Sequence Variants of a Minibinder Against a Bacterial DUF5615 Domain-Containing Protein

Target sequence: MAIALYMDVHVPQAITDQLRRRGIDVLTAIEDSSAELTDEALLERASSLGRVLFTQDIRFKALAEDWQRQERPFAGLIFGHQLGGTLGQFVKDLELIALASESEEWLNVVDYLPF

Starting binder sequence: QKINFIKGKDISKKSDKEFREIAEKEYKKINKNTVDKEVLKFLVIQIFVVKKSKSKKLHKLILSFLFKLIPLMKNESVKKYIADVVERVYKKVQ

Computed backbone of the complex, before any changes:
């Protein structure tokens, strides 16, 4: 079963829409009424839902890496280098990761895209 | 687990010989009956090897694996994913 994603507030809606058209289970912070939460609270929220968080904010990636060092658990984070690819490339990479992964593989993991 | 999604912090410190061994070992596991998810994992592993290694010889070897894999697959969506990865690797061989 593909992993479920949680999209940070500022992730372009086009990425979310395209992933959903490809059958990927996506929830956005906006849809979850969580747009005003801090990055720390968003990571907790996504983790409580068992969803891997996707963000393009390098500071959010740094927060999750700090949680790794603290051994504080979270459901995983994928960082997308905003200048590293097109929206279409991020959609393809996220789809492939979601289909290829199990949720357990993402526990306490931080990784980045594009490939 | 603190391992990236391909079980793969182990791959960040490997030589080109070790990368070649990984790529070949994973390719040998794939056949016409391999479930779609395992084919996708194989694709992710190959992409990461190409990302981490500068060896054009290894990139060309991986391309050959991908081309041989396409006619073995029955699922058109899986064939599409393989073709997308071929394009990514081909650009790096240039």
């Amino acid at each position: 079963m593909a992993i479920a994603l949680y999209m940070d507030v500022h992730v372009p809606q086009a990425i979310t829409d395209q992933l959903r058209r490809r059958g990927i289970d996506v929830l956005t912070a906006i849809e979850d009424s969580s747009a005003e939460l801090t990055d720390e609270a968003l990571l907790e929220r996504a983790s409580s839902l068992g969803r891997v968080l996707f963000t393009q904010d390098i500071r959010f990636k740094a927060l999750a890496e700090d949680w790794q060092r603290q051994e504080r658990p979270f459901a995983g984070l994928i960082f997308g280098h905003q200048l590293g690819g097109t929206l279409g490339q991020f959609v393809k990479d996220l789809e492939l990761i979601a289909l290829a992964s199990e949720s357990e593989e993402w526990l306490n993991v931080v990784d980045y895209l594009p490939f | 687990q603190k391992i990236n999604f391909i079980k793969g912090k182990d791959i960040s410190k490997k030589s080109d010989k070790e990368f070649r061994e990984i790529a070949e070992k994973e390719y040998k596991k794939i056949n016409k009956n391999t479930v779609d998810k395992e084919v996708l994992k194989f694709l992710v592993i190959q992409i990461f090897v190409v990302k981490k290694s500068k060896s054009k010889k290894l990139h060309k070897l991986i391309l050959s694996f991908l081309f041989k894999l396409i006619p073995l697959m029955k699922n058109e969506s899986v064939k599409k994913y393989i073709a997308d990865v071929v394009e990514r690797v081909y650009k790096k061989v240039q």

All structures and mutation effects described here are computed predictions rather than measurements.

1. Problem: Does K80D make this binder a better binder?

Solution: No, it is predicted to be a worse one. Position 80, in the binder's helix 5, has no lasting contact with the target as either lysine or aspartate. Elsewhere, binder K41 and R88 lose their hydrogen bonds to the backbone of target A100 and F115, respectively, and R88 stops resting against target Q89. The charge reversal may act indirectly, though the contacts do not show how. The starting design remains the running best.

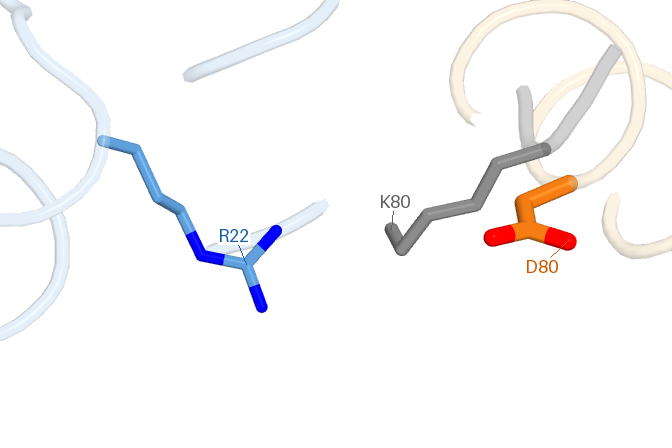
K80D is shown with target R22, with the old side chain in gray, the new one in orange and the target residue in blue. The close-ups each come from a single predicted structure, whose polar contacts are dashed; the text follows the consensus of the predictions, so the two can differ.

2. Problem: How would K37M and I47Y together change the interaction with the target?

Solution: They are expected to weaken it greatly. Both sit in binder helix 3. K37 forms a salt bridge with target E102 and hydrogen bonds to the backbone of target M1 and S101, whereas the uncharged M37 only grazes target L99. Y47 retains the isoleucine's packing against target F115 and adds packing and a hydrogen bond with target D111. The binder also shifts, and its L40 leaves target L99 and A100. The losses may outweigh the gains, but neither mutation can be blamed alone. Neither is kept.

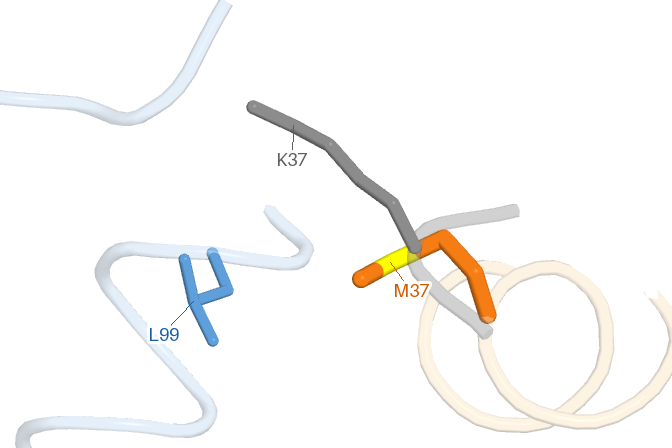
K37M is shown with target L99, with the old binder superimposed on the new pose.

3. Problem: Does the combination of L40M and R88N hurt the binder's binding?

Solution: Yes, it hurts predicted binding badly. In binder helix 3, L40 lies against target L96, L99 and A100, and methionine loses the L99 contact. In helix 5, R88 packs against target Q89 and F115, pairs with target D93 and hydrogen bonds to the F115 backbone. The short, neutral N88 merely brushes F115. Thinner contacts on both helices plausibly explain the decline, although the two effects are not separated. The starting design stands.

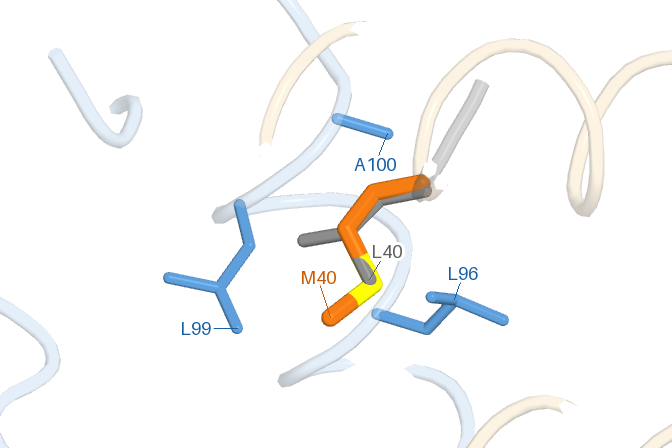
L40M is shown with target L96, L99 and A100.

4. Problem: Do K41Y and R88Y make the binder stick better to the target?

Solution: No, they make predicted binding much worse. Binder K41, in helix 3, forms salt bridges with target E102 and E105 and contacts target A100, while binder R88 pairs with target D93. Two tyrosines remove both positive charges facing these acidic residues, which may be the cause. The variant cannot be placed reliably on the target, so its contacts are unknown, and it is set aside.

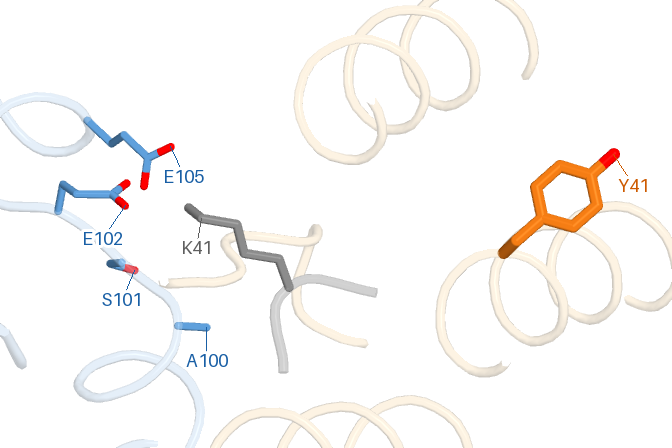
K41Y is shown with target A100, S101, E102 and E105, with the variant superimposed on the earlier design's pose.

5. Problem: How is the thermodynamic favourability of binding affected by K37E and I47V?

Solution: It is predicted to go down sharply. Binder E37 loses the lysine's salt bridge and hydrogen bonds and finds no stable partner, perhaps because target E102 repels it. The smaller V47 still meets target F115. As the binder shifts, its F5 gains target E105 and its Y81 gains target K92, but its L40 loses target L99 and A100. The charge reversal is the likelier cause, though this round does not isolate it. Both mutations are dropped.

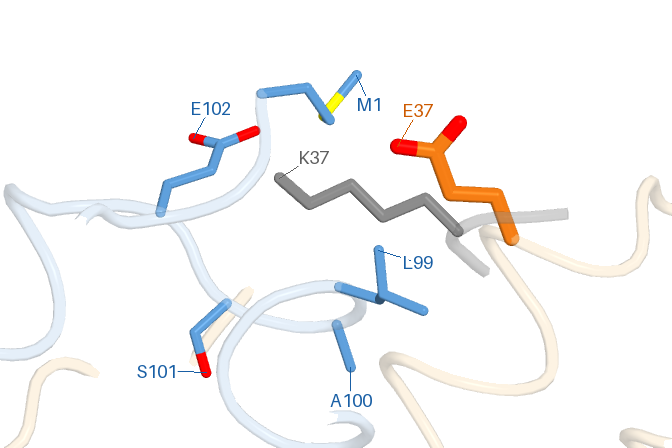
K37E is shown with target M1, L99, A100, S101 and E102.

6. Problem: What effect do G8L and K51Q have on how well the binder recognises the target?

Solution: Predicted recognition improves greatly. G8, in binder helix 1, has no side chain and no stable contact, whereas L8 lies against target E105, W106 and V109. In helix 3, K51 only packs against target Y112. Q51 keeps that contact, adds hydrogen bonds with Y112 and reaches target F115. The binder settles into a new position, where its F48 gains target I97 and W106, although its K37, K41 and Y81 each lose a hydrogen bond. Broader hydrophobic packing and the glutamine's hydrogen bonds may both contribute. The double mutant becomes the running best.

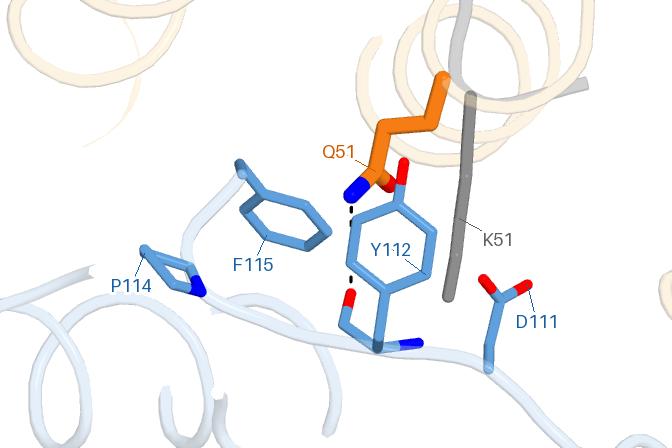
K51Q is shown with target D111, Y112, P114 and F115, with the old binder superimposed on the new pose.

7. Problem: Do the binder mutations L40F and K92R make it a better binder?

Solution: No, the prediction is a far worse one. F40 adds target L96 to the leucine's contacts with target L99 and A100. In helix 5, binder K92 packs against target F115 and hydrogen bonds to its backbone, while R92 holds no contact. The binder moves, giving its K37 new hydrogen bonds but pulling its L8 off target E105, W106 and V109. Either larger side chain might disturb the fit, and neither is carried forward.

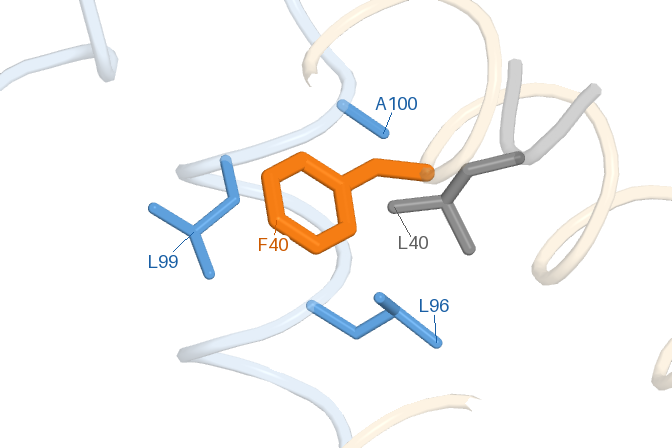
L40F is shown with target L96, L99 and A100.

8. Problem: How would K37D change the interaction with the target?

Solution: It would weaken the modelled interaction greatly. The salt bridge from binder K37 to target E102 disappears, and D37 makes no stable contact. Binder Q51 also loses target F115, and a new salt bridge from binder K52 to target D111 does not compensate. This single mutation supports the inference from round 5 that a negative charge is poorly suited to the area around target E102. The running best keeps K37.

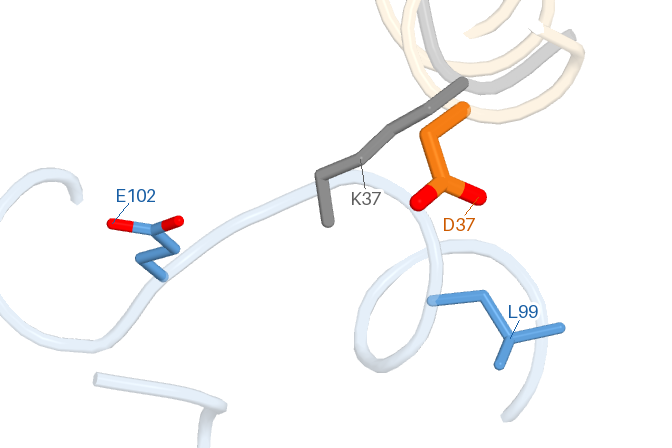
K37D is shown with target L99 and E102.

9. Problem: Does F48E hurt the binder's binding?

Solution: Yes, it hurts predicted binding. F48, in binder helix 3, sits among target I97, W106, D111 and F115, whereas E48 only skims F115. The binder shifts, and its F5 gains target I97, A100 and S101 while its L8 loses its packing. A carboxylate probably suits this site poorly because the surroundings are largely hydrophobic and include an acid. F48 stays.

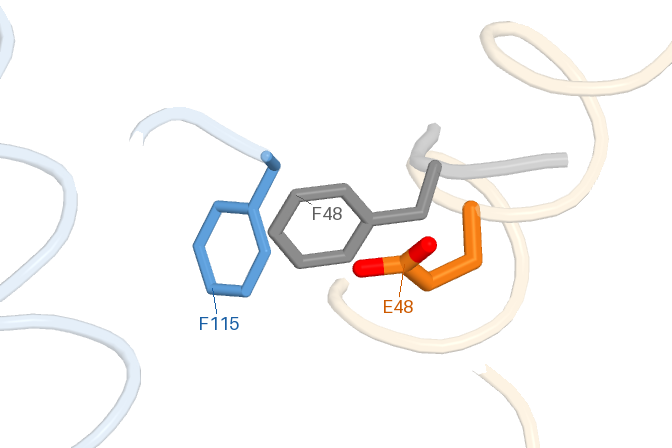
F48E is shown with target F115, with the old binder superimposed on the new pose.

10. Problem: Does V78L make the binder stick better to the target?

Solution: No, predicted binding stays roughly where it was. V78, in binder helix 5, rests against target L99. The longer leucine makes only glancing contact with target L96 and L99, while binder Y81 regains a hydrogen bond to target E95. The position appears to accept either aliphatic side chain, and the running best keeps valine.

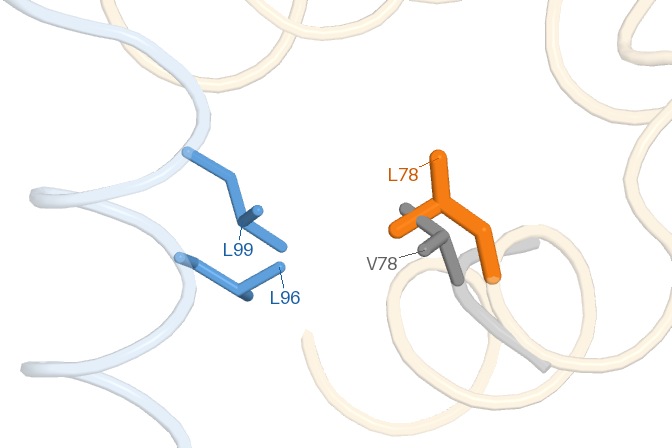
V78L is shown with target L96 and L99.

11. Problem: How is the thermodynamic favourability of binding affected by Y81T?

Solution: It is predicted to go up. Y81, in binder helix 5, hydrogen bonds to target R22 and packs against target K92 and E95. T81 hydrogen bonds to both R22 and E95 and packs against target K92 and L96. A compact side chain bearing a hydroxyl and a methyl group may better match this boundary between polar and hydrophobic surface. Binder K37 also gains packing with target L99 and A100, and binder K52 pairs with target D111, although binder L8 and Q51 give up some contacts. Y81T joins G8L and K51Q in the running best.

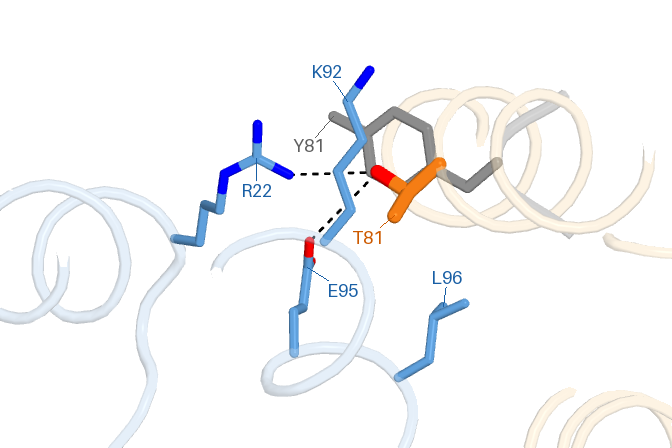
Y81T is shown with target R22, K92, E95 and L96.

12. Problem: What effect do K52Y and T81R have on how well the binder recognises the target?

Solution: Predicted recognition suffers severely. In binder helix 3, Y52 trades the salt bridge with target D111 for a hydrogen bond to target Y112. R81 forms a salt bridge with target E95 but loses the threonine's contacts with target R22, K92 and L96, and its charge may sit poorly near the first two. The binder shifts, gaining salt bridges through its K2 and K9, while its L8 loses target W106 and its V44 loses target A100. Either mutation could be responsible, and both are dropped.

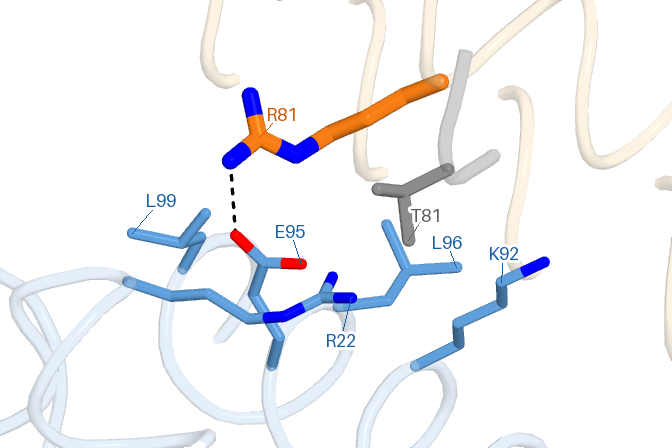
T81R is shown with target R22, K92, E95, L96 and L99.

13. Problem: Do K37V and R88N make this binder a better binder?

Solution: No, it is predicted to be about the same. The binder loses its salt bridges to target E102 and D93, leaving V37 in light contact with target L99 and N88 with target Q89. The contacts do not explain why this costs so little. Neither positive charge seems indispensable in this background, which cautions against blaming rounds 2 and 3 on lost salt bridges alone. The running best is unchanged.

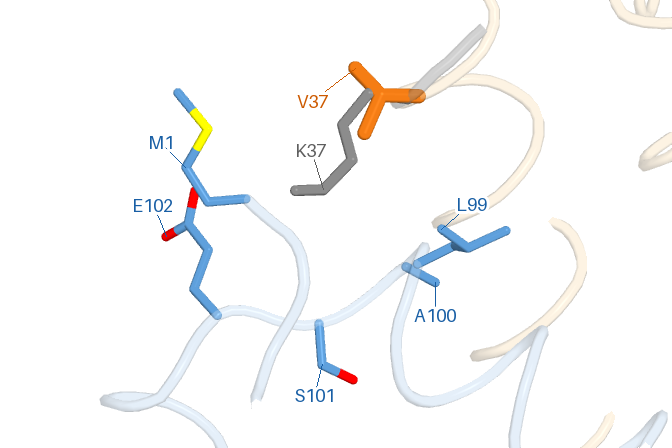
K37V is shown with target M1, L99, A100, S101 and E102.

14. Problem: How would R88K change the interaction with the target?

Solution: It is expected to weaken it greatly. Binder K88 keeps the salt bridge to target D93 but loses the arginine's packing against target Q89. Binder K37 loses target L99 and A100 and binder F48 loses target I97, despite new packing by binder F5 and L40. Since asparagine is tolerated alongside V37 in round 13, the local contacts do not account for the result. Lysine may instead alter the fit across the wider interface. R88 is retained.

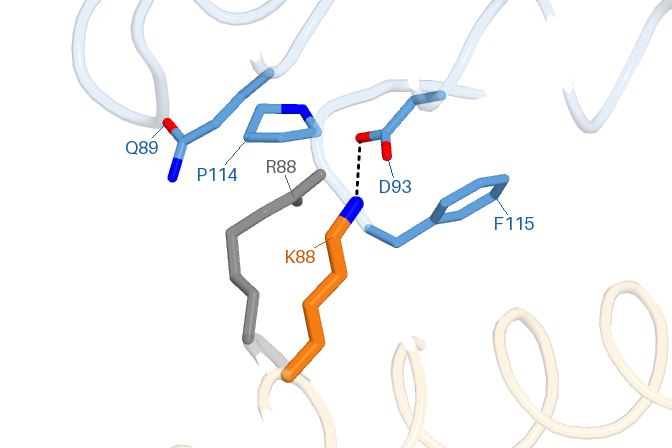
R88K is shown with target Q89, D93, P114 and F115.

15. Problem: Does K41R hurt the binder's binding?

Solution: No, predicted binding is essentially unchanged. Both lysine and arginine at binder position 41 form a salt bridge with target E105, so either positive side chain appears to serve. Binder T81 loses its hydrogen bond to target E95 at no evident cost. The running best keeps K41.

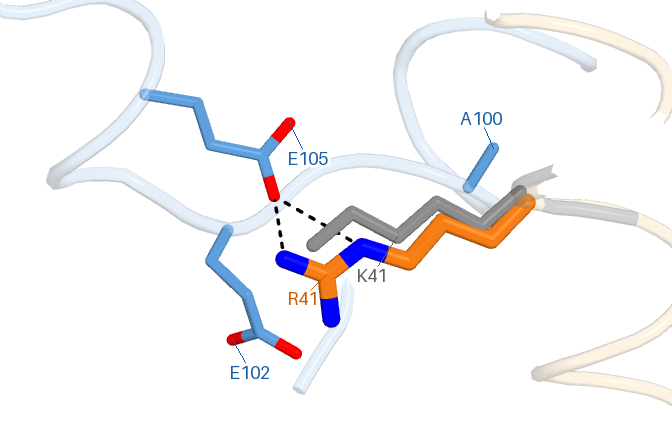
K41R is shown with target A100, E102 and E105.

16. Problem: Does F19L make the binder stick better to the target?

Solution: No, computed binding stays about level. Position 19, in binder helix 2, has no lasting target contact with either side chain. Binder K41 gains contacts with target A100 and E102, while binder T81 loses its hydrogen bonds to target R22 and E95. These indirect changes may offset each other, and the mutation is not kept.

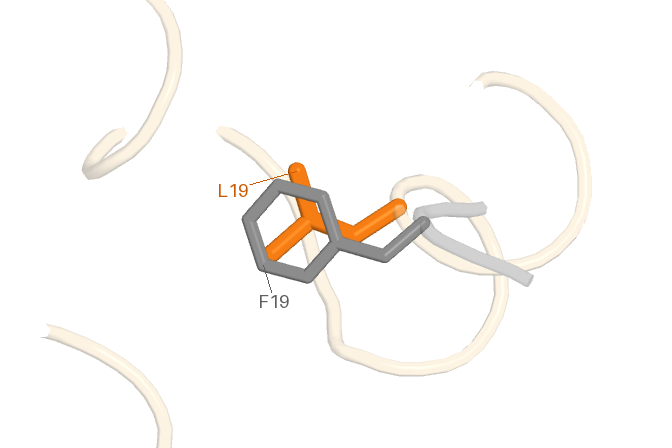
F19L is shown, with no target residue close enough to be drawn.

The best design overall is the one from round 11, which carries G8L, K51Q and Y81T. It is predicted to bind far better than the starting design, and its interface is modelled with confidence.

Final binder sequence: QKINFIKLKDISKKSDKEFREIAEKEYKKINKNTVDKEVLKFLVIQIFVVQKSKSKKLHKLILSFLFKLIPLMKNESVKKTIADVVERVYKKVQ

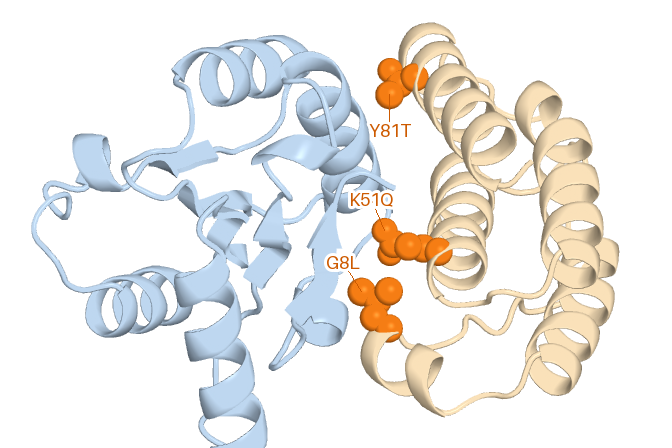
The final complex is shown with the target in pale blue, the binder in pale orange and the side chains that differ from the start as orange spheres.

The predictions favour a binder that covers the target's hydrophobic surface broadly. Binder L40 and V44 lie over target L96, L99 and A100, the aromatic binder F48 sits among target I97, W106 and F115, and binder L8 extends the coverage to target W106 and V109. Binder I47, V78, I82, V85 and V89 add aliphatic packing. Around this core, the favoured design has a glutamine at 51, tested only together with L8, that hydrogen bonds to the backbone of target Y112 and P114. It also has a small, polar threonine at 81 that reaches target R22 and E95.

Binder K37, K41, K52 and R88 pair with target E102, E105, D111 and D93, respectively. Lysine and arginine serve about equally at 41, and neutral V37 and N88 are tolerated together, so not every salt bridge appears necessary. The predictions disfavour acidic residues at binder positions 37, 48 and 80, and lysine at 88. Variants with methionine or phenylalanine at 40, tyrosine at 41, 47, 52 or 88, methionine at 37, or arginine at 81 or 92 also fare poorly, though each of these is seen only alongside a second mutation.